Mutating a minibinder against the transcriptional regulator MgrA

The starting design is a 64-residue, three-helix minibinder that lays its first helix against MgrA, a helix-turn-helix regulator from Eubacteriales. All structures and effects on binding here are computed, and none is measured.

The target, possibly one domain of the protein: MRRGPSPISKRIRIISNKFRELWDRNLQKYNLTGVQMEVLCYLKCNPDKEIHQREIEYWLQLKNPTVTGILNRLEEKGYITRRRNPDDGRFRIIEVTEKGNQVMEDMGEGARDLDDRIYDCMTDEEQTKLLELLDRILATMTENDGIKDGTDAENQAKKEHHFPDEPEEEKLQQHM

The starting binder: MRRFLSSFTQWLIALIFSLAKELYEKTGNKEPYEKVRKALAKFFNKGGKSPEELIEVVDELRSQ

The two are predicted to dock like this:
């Protein structure tokens, strides 16, 4: 029985943490917080729909003053605009600006560059083999039917696991 | 406190738009953008909890 995480489990965790670190650095380059980026993603992904602040409040599960602060920051940066609903002036429609779209494109190029670097450090044969091995690990970790015949309940007991996970960000108490 | 989209999910969304843009630049075909919009709208309408569907979009875009 091994004590502590295997070298494979360690590397999976370190790579996952490094990925998050690189993405956070990309956000910082454009002076964005994670929640600000999420709002831009939400708006960009729903372009055929008039998005009101209340929908963003529901999506984020945040109170009105907090969301107002997030939107103020995005507007100050020129990434969004807010306009009155012509049928009901109490509701503001939120739209991504051309500058906001450009920032999203620049971040997409950064996302593409990271993905390319992962693939480009390996030959095609190495990529194929790595994917096969990762899929095997994933299948073992997510399979609930490792039950061979129902006699090995302890074999199905929750293994000590070291999943790559993405911890919650605690920065939302600041409206920067 | 709200659970936000993970860094991985944000990266996936950015990657998807980048791949769709590249495909449009190569072919002149706007269909990849429409597919992306539909997939992302569906993802958000489901509460943003199933990034696996976004991975399928990446795979499709790369196969072209």
């Amino acid at each position: 029985m091994r004590r502590g995480p295997s070298p494979i489990s360690k590397r999976i965790r370190i790579i996952s943490n490094k990925f998050r670190e690189l993405w956070d650095r990309n956000l910082q380059k454009y002076n964005l917080t994670g929640v600000q980026m999420e709002v831009l993603c939400y708006l960009k992904c729903n372009p055929d729909k008039e998005i009101h602040q209340r929908e963003i409040e529901y999506w984020l599960q945040l109170k009105n003053p907090t969301v107002t602060g997030i939107l103020n920051r995005l507007e100050e940066k020129g990434y969004i605009t807010r306009r009155r609903n012509p049928d009901d002036g109490r509701f503001r429609i939120i739209e991504v600006t051309e500058k906001g779209n450009q920032v999203m494109e620049d971040m997409g190029e950064g996302a593409r560059d990271l993905d390319d670097r992962i693939y480009d450090c390996m030959t095609d044969e190495e990529q194929t083999k790595l994917l096969e091995l990762l899929d095997r690990i994933l299948a073992t970790m997510t399979e609930n039917d490792g039950i061979k015949d129902g006699t090995d309940a302890e074999n199905q007991a929750k293994k000590e696991h070291h999943f790559p996970d993405e911890p919650e960000e605690e920065k939302l108490q600041q409206h920067m | 406190m709200r659970r936000f989209l993970s860094s991985f999910t944000q990266w996936l969304i950015a990657l998807i738009f980048s791949l769709a843009k590249e495909l449009y630049e190569k072919t002149g075909n706007k269909e990849p953008y429409e597919k992306v919009r539909k997939a992302l709208a569906k993802f958000f309408n489901k509460g943003g909890k199933s990034p696996e569907e976004l991975i399928e979009v990446v795979d499709e875009l790369r196969s072209q």

The binder's first helix runs from target Phe19 and Trp23 toward Glu105 and Arg112. Its N-terminal loop lies over target Glu38, its second helix covers Cys45 and Trp59, and its third reaches Asp115. Each candidate is built on and compared with the template, meaning the best design so far.

F4Y/Q10M is worth a look, as it is predicted to leave binding about where it was. Binder Tyr4 keeps target Leu60 and Leu62 but trades Val35, Glu38 and Leu172 for Phe163. Binder Met10 cannot make glutamine's hydrogen bonds to target Trp23 and the Gly34 backbone, though added packing on Glu38 may compensate.

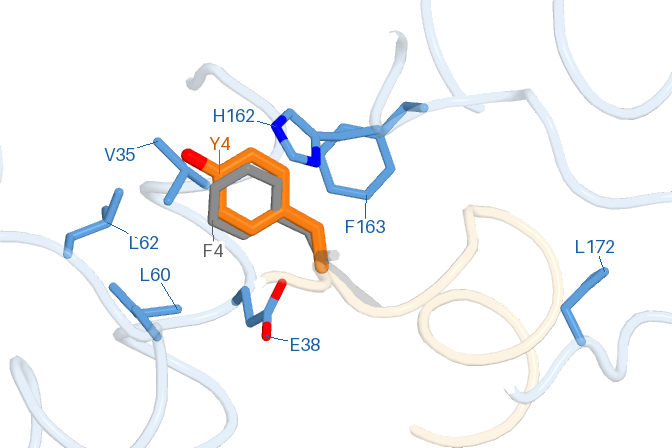
F4Y near target Val35, Glu38, Leu60, Leu62 and Phe163, with the old side chain gray, the new one orange and target residues blue. Each close-up shows one of several predicted models, with close polar atoms joined by dashes; the description keeps to bonds found in a majority of the models.

When introduced into this binder, S18Y/F44M is predicted to improve binding. Binder Ser18 touches only target Gly108, whereas the tyrosine ring also covers Glu109 and Arg112, plausibly burying more surface. Binder Met44 keeps target Tyr42, Cys45 and Trp59 but loses Cys41. The pose shifts, and binder Arg37 gains a salt bridge to target Asp48. This becomes the template.

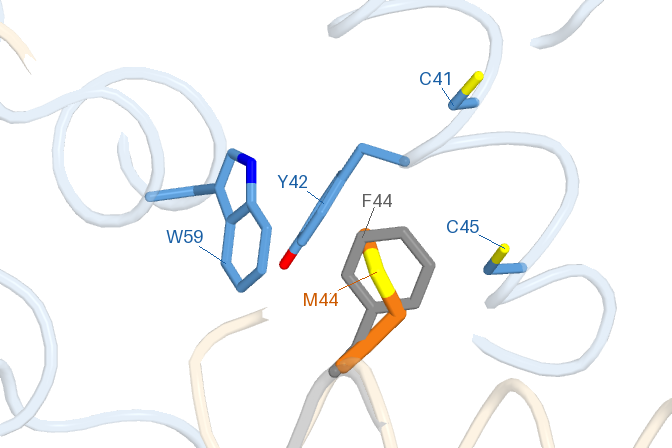
F44M beside target Cys41, Tyr42, Cys45 and Trp59, with the old binder laid onto the new pose.

The F4G/R37Q variant is expected to bind about as well as the template. Glycine gives up the binder's Phe4 packing on target Val35 and Glu38, and binder Gln37 stays on target Pro47 without the Asp48 salt bridge. Either those contacts count for little, or binder Arg2 offsets them by settling against target Leu60 and Gln61.

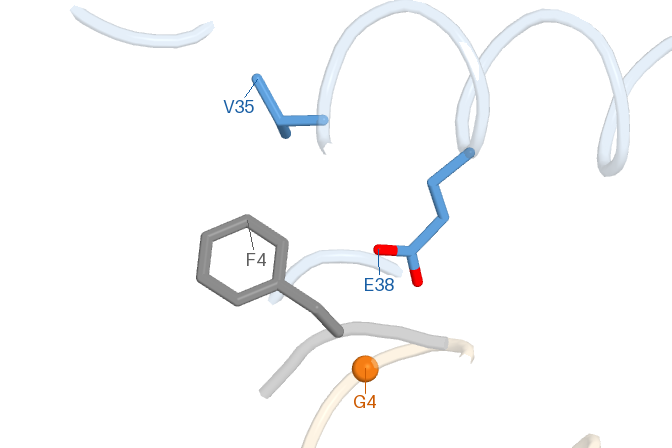
F4G near target Val35 and Glu38.

L5D/N45I deserves a look for its predicted weakening of binding. Binder Leu5 packs on target Glu38 and hydrogen-bonds to it through the backbone. Aspartate loses both interactions, perhaps because the two acids repel. Binder Ile45 only grazes target Trp59, from a position that had no steady contact.

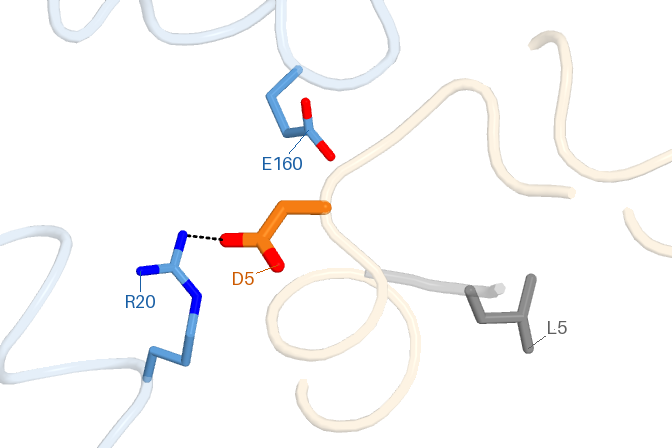
L5D with target Arg20 and Glu160, the old binder laid onto the new pose.

Placed in the template, W11M/L40G strengthens predicted binding. Binder Met11 keeps the tryptophan's packing on target Phe19, Trp23 and Ala111, while dropping Asp115 and a hydrogen bond to the Ala111 backbone. Binder Gly40 nearly loses touch with target Cys45. Smaller side chains may let the helices settle better, since binder Ala14 now reaches target Met107 and binder Met44 reaches Cys41. Both mutations join the template, with neither credited alone.

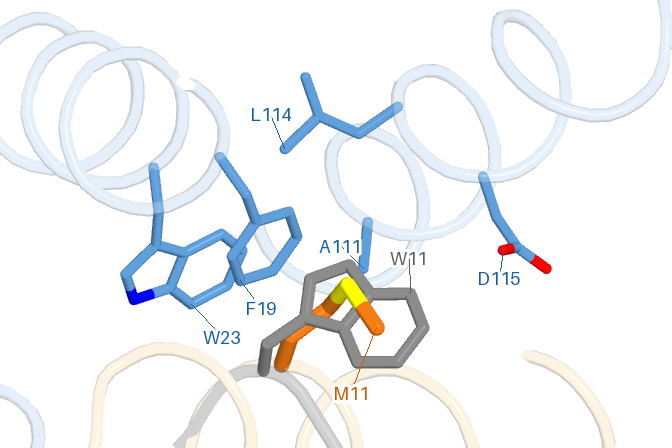
W11M among target Phe19, Trp23, Ala111 and Asp115.

The L19H/R62Q variant is predicted to bind less avidly than the template. Binder Arg62 forms a salt bridge with target Asp115, despite sitting near the like-charged Arg112, and glutamine makes no steady contact. Binder Leu19 only brushes target Arg112 before histidine replaces it, so the lost bridge is the likelier cause.

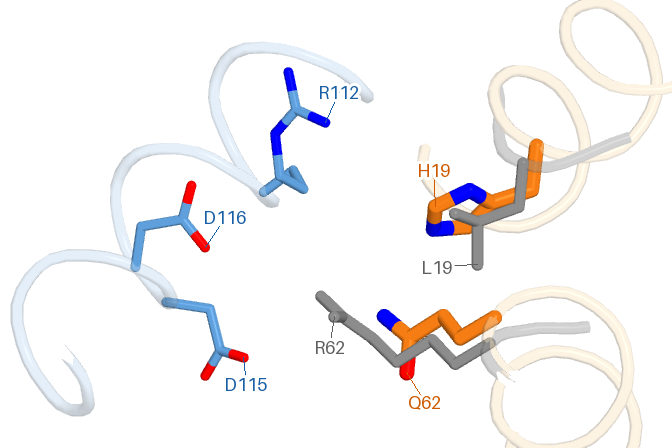
R62Q and L19H near target Arg112, Asp115 and Asp116.

Q10M/M44F is worth examining, since predicted binding holds steady. Binder Met10 again trades hydrogen bonds for packing, here on target Trp23, Gly34, Met37, Glu38 and Cys41. Binder Phe44 covers the same residues as methionine, suggesting that this patch accepts either large hydrophobic side chain.

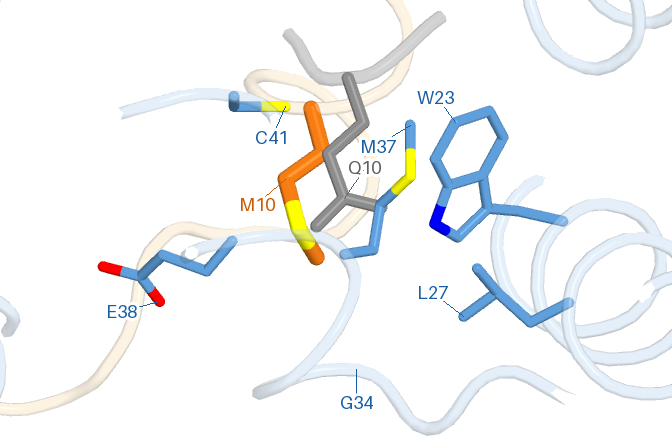
Q10M among target Trp23, Gly34, Met37, Glu38 and Cys41.

Introducing L15Y/M44F has no appreciable effect on predicted binding. Binder Tyr15 keeps leucine's contacts with target Ala111 and Arg112 and adds a hydrogen bond to Asp115, which may only repay the cost of shedding water. Binder Phe44 again matches methionine's contacts, hinting that Tyr18 supplied the earlier S18Y/F44M gain, though no candidate isolates it.

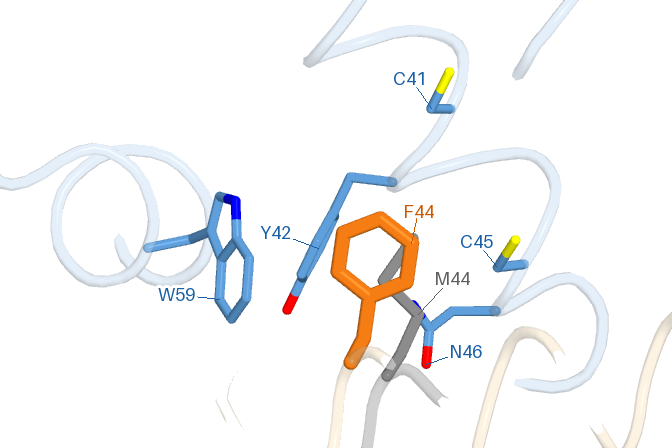
M44F against target Cys41, Tyr42, Cys45 and Trp59.

The L5M/E22Y variant should bind about as well as the template, going by the prediction. Binder Met5 preserves the packing and backbone hydrogen bond at target Glu38 and adds Cys41. Binder Tyr22 loses glutamate's salt bridge to target Arg112, while binder Arg2 gains one to Glu38, possibly evening things out.

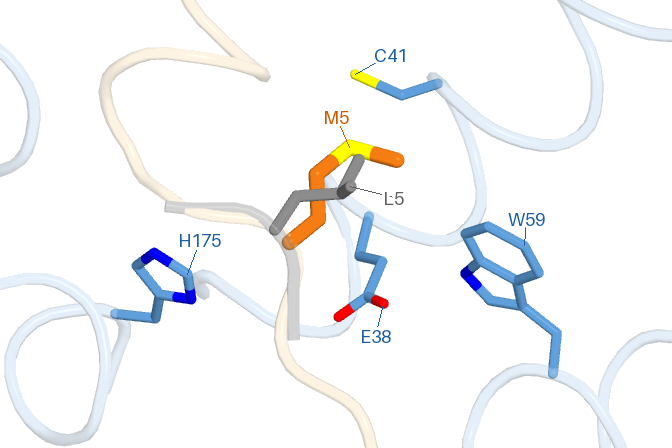
L5M near target Glu38, Cys41 and Trp59.

Q10A/K21A merits attention, because it is predicted to impair binding severely. Binder Ala10 still touches target Trp23 but loses Met37 and glutamine's hydrogen bonds, and binder Ala21 loses lysine's salt bridge to target Glu105. Methionine manages without those hydrogen bonds, so lost bulk at position 10, the lost bridge, or both are the likely explanation.

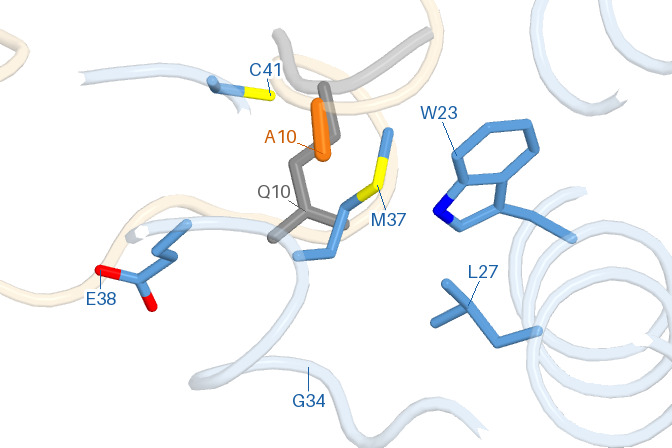
Q10A with target Trp23, Gly34 and Met37.

In this binder, F4L/A41Q makes no real difference to predicted binding. Binder Leu4 keeps target Glu38 and exchanges Leu60 and Leu62 for Val35, swapping one nonpolar surface for another. Binder Gln41, like the alanine before it, only skims the target near Cys45.

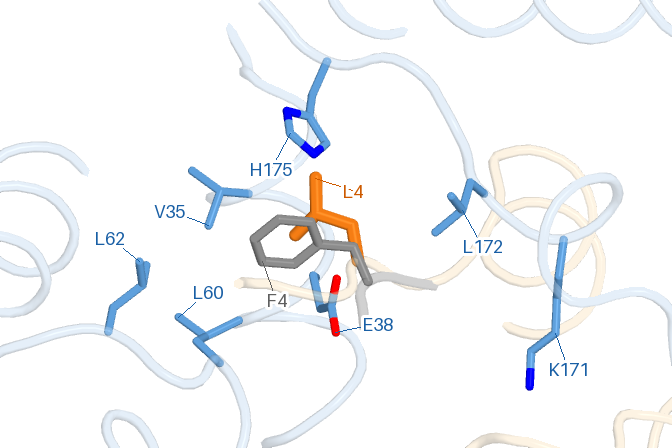
F4L near target Val35, Glu38, Leu60 and Leu62.

The R2P/F4L variant is expected to bind about as avidly as the template. Binder Pro2 keeps target Leu62 but loses Gln61, and binder Leu4 again moves onto target Val35. The loop seems able to adapt, as binder Arg3 picks up target Trp59, Gln61 and a backbone hydrogen bond with Leu60.

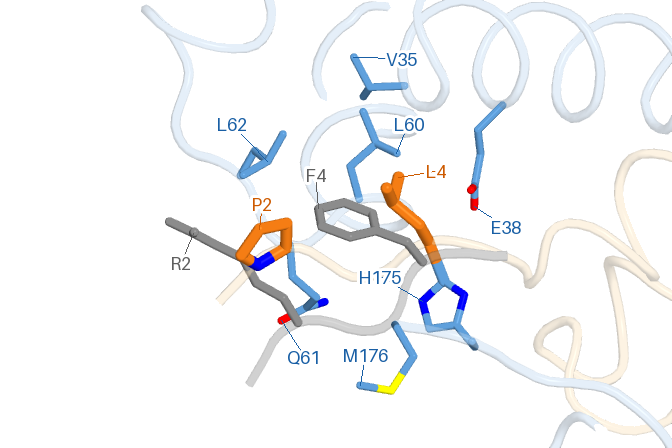
F4L and R2P near target Val35, Glu38, Leu60, Gln61 and Leu62.

R3Q/F4M is worth a look, in that it doesn't move predicted binding. Binder position 3 makes only glancing contact as either arginine or glutamine. Binder Met4 leaves target Glu38, Leu60 and Leu62 for Gly34 and Val35, another sign that this position has no single required fit.

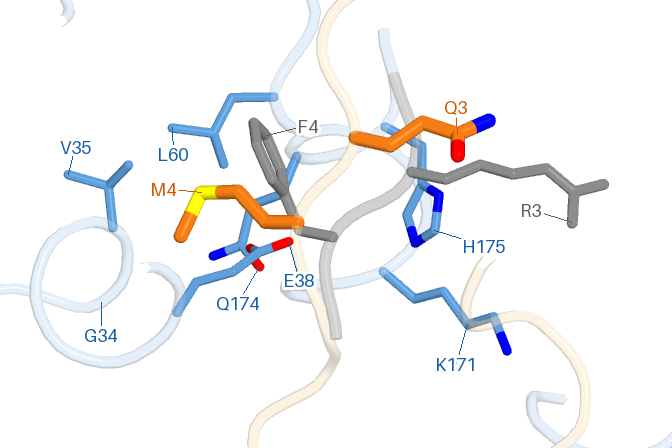
F4M and R3Q near target Gly34, Val35, Glu38 and Leu60.

When introduced into the template, L15H/F17Q is predicted to impair binding. Binder His15 keeps target Ala111 and Arg112 and adds Asp115, while binder Gln17 keeps target Lys44, so their contacts don't explain the drop. Both mutations replace hydrophobic side chains with polar ones, which may be costlier to bury.

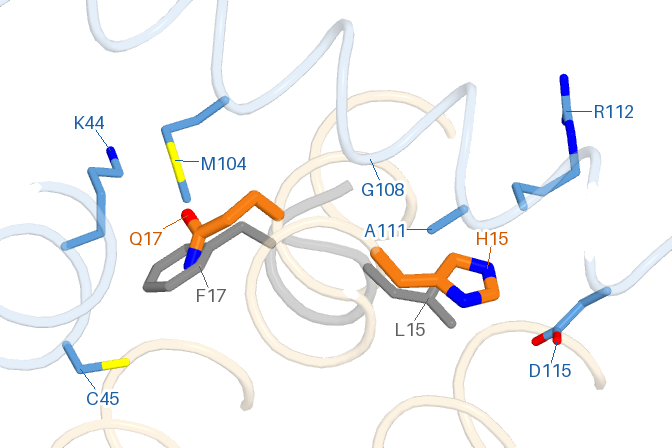
L15H and F17Q near target Lys44, Ala111, Arg112 and Asp115.

The M1V/R62F variant is expected to bind less avidly than the template. Binder Val1 merely brushes target Gln61, where methionine had no steady contact. Binder Phe62 packs on target Arg112, Asp115 and Tyr119 but cannot form the Asp115 salt bridge. Together with R62Q, this suggests that charge matters more than bulk here.

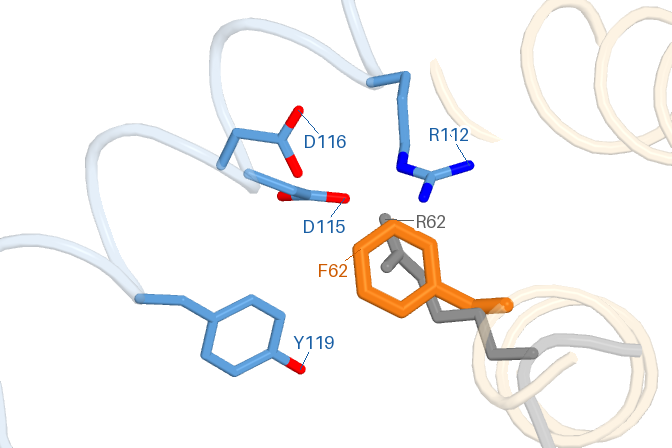
R62F against target Arg112, Asp115 and Tyr119.

R3P/Q10M bears examining, because predicted binding stays about level. Binder Pro3 gives up only a faint touch on target Glu38. Binder Met10 once more loses the hydrogen bonds but packs on target Trp23, Met37, Glu38 and Cys41, apparently a fair exchange.

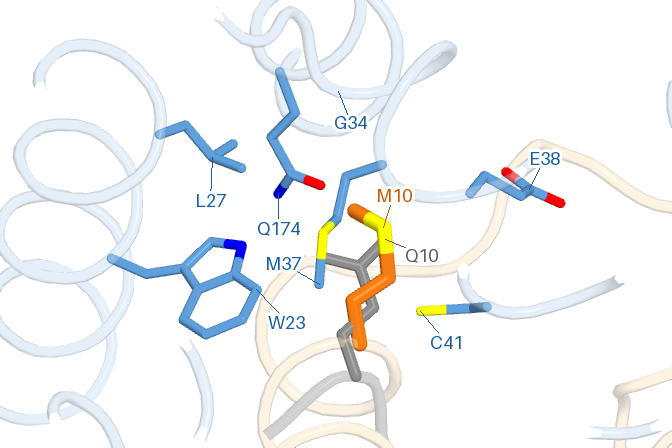
Q10M beside target Trp23, Met37, Glu38 and Cys41.

Introducing Q10N/E22D weakens predicted binding. Each mutation shortens a side chain by one carbon. Binder Asn10 packs on target Met37 and Cys41 but loses Trp23 and the hydrogen bonds, and binder Asp22 no longer bridges to target Arg112. That bridge also went in L5M/E22Y without a net penalty, so the short reach at position 10 is the stronger suspect.

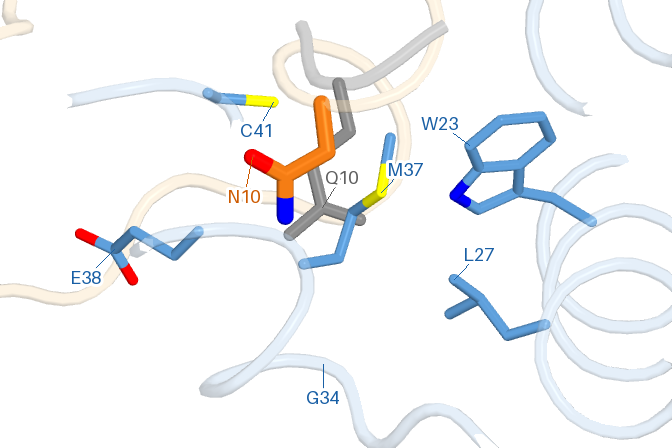
Q10N with target Trp23, Gly34, Met37 and Cys41.

The M11L/L15E variant is predicted to bind less avidly than the template. Binder Leu11 keeps target Trp23 and Ala111 but misses Phe19, which the longer methionine reaches. Binder Glu15 loses target Arg112 and puts a negative charge beside Asp115. Lost packing and repulsion could both contribute.

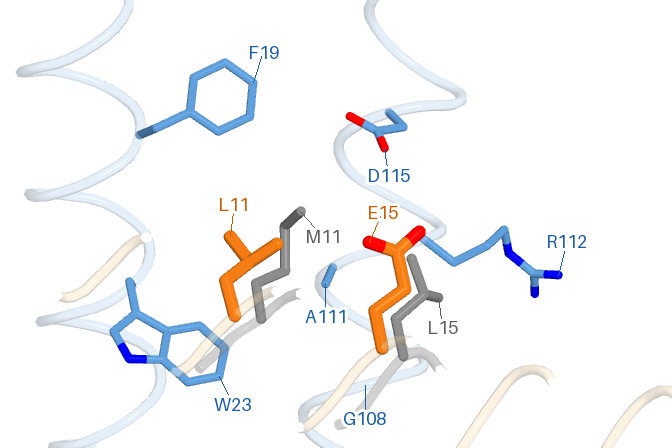
M11L and L15E among target Phe19, Trp23, Ala111, Arg112 and Asp115.

The best design overall carries W11M/S18Y/L40G/F44M. It is predicted to bind far better than the starting design, and its interface is modelled with confidence.

Its sequence: MRRFLSSFTQMLIALIFYLAKELYEKTGNKEPYEKVRKAGAKFMNKGGKSPEELIEVVDELRSQ

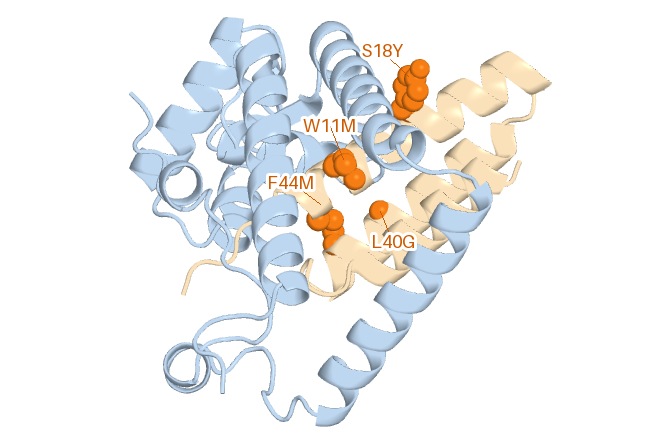
The final complex, with the target pale blue, the binder pale orange and side chains that differ from the start as orange spheres.

The mutations all came in pairs, so the advice for any one position is an inference. The predictions favor a first helix with a long side chain at binder position 10, glutamine or methionine, against target Trp23 and Met37. They favor methionine at 11 reaching target Phe19, leucine or tyrosine at 15 over Ala111, and tyrosine at 18 across Gly108, Glu109 and Arg112. On the second helix, methionine or phenylalanine at binder position 44 suits target Tyr42, Cys45 and Trp59, and glycine at 40 accompanies Met11.

Around that core, the predictions favor keeping binder Arg62 paired with target Asp115, Lys21 paired with Glu105, Phe17 against Lys44, and leucine or methionine at position 5 beside Glu38. Binder positions 2 to 4 are forgiving. They disfavor shortening binder position 10, removing the charge at 62, putting histidine at 15, and placing an acid at 5 or 15, next to the target's own Glu38 and Asp115.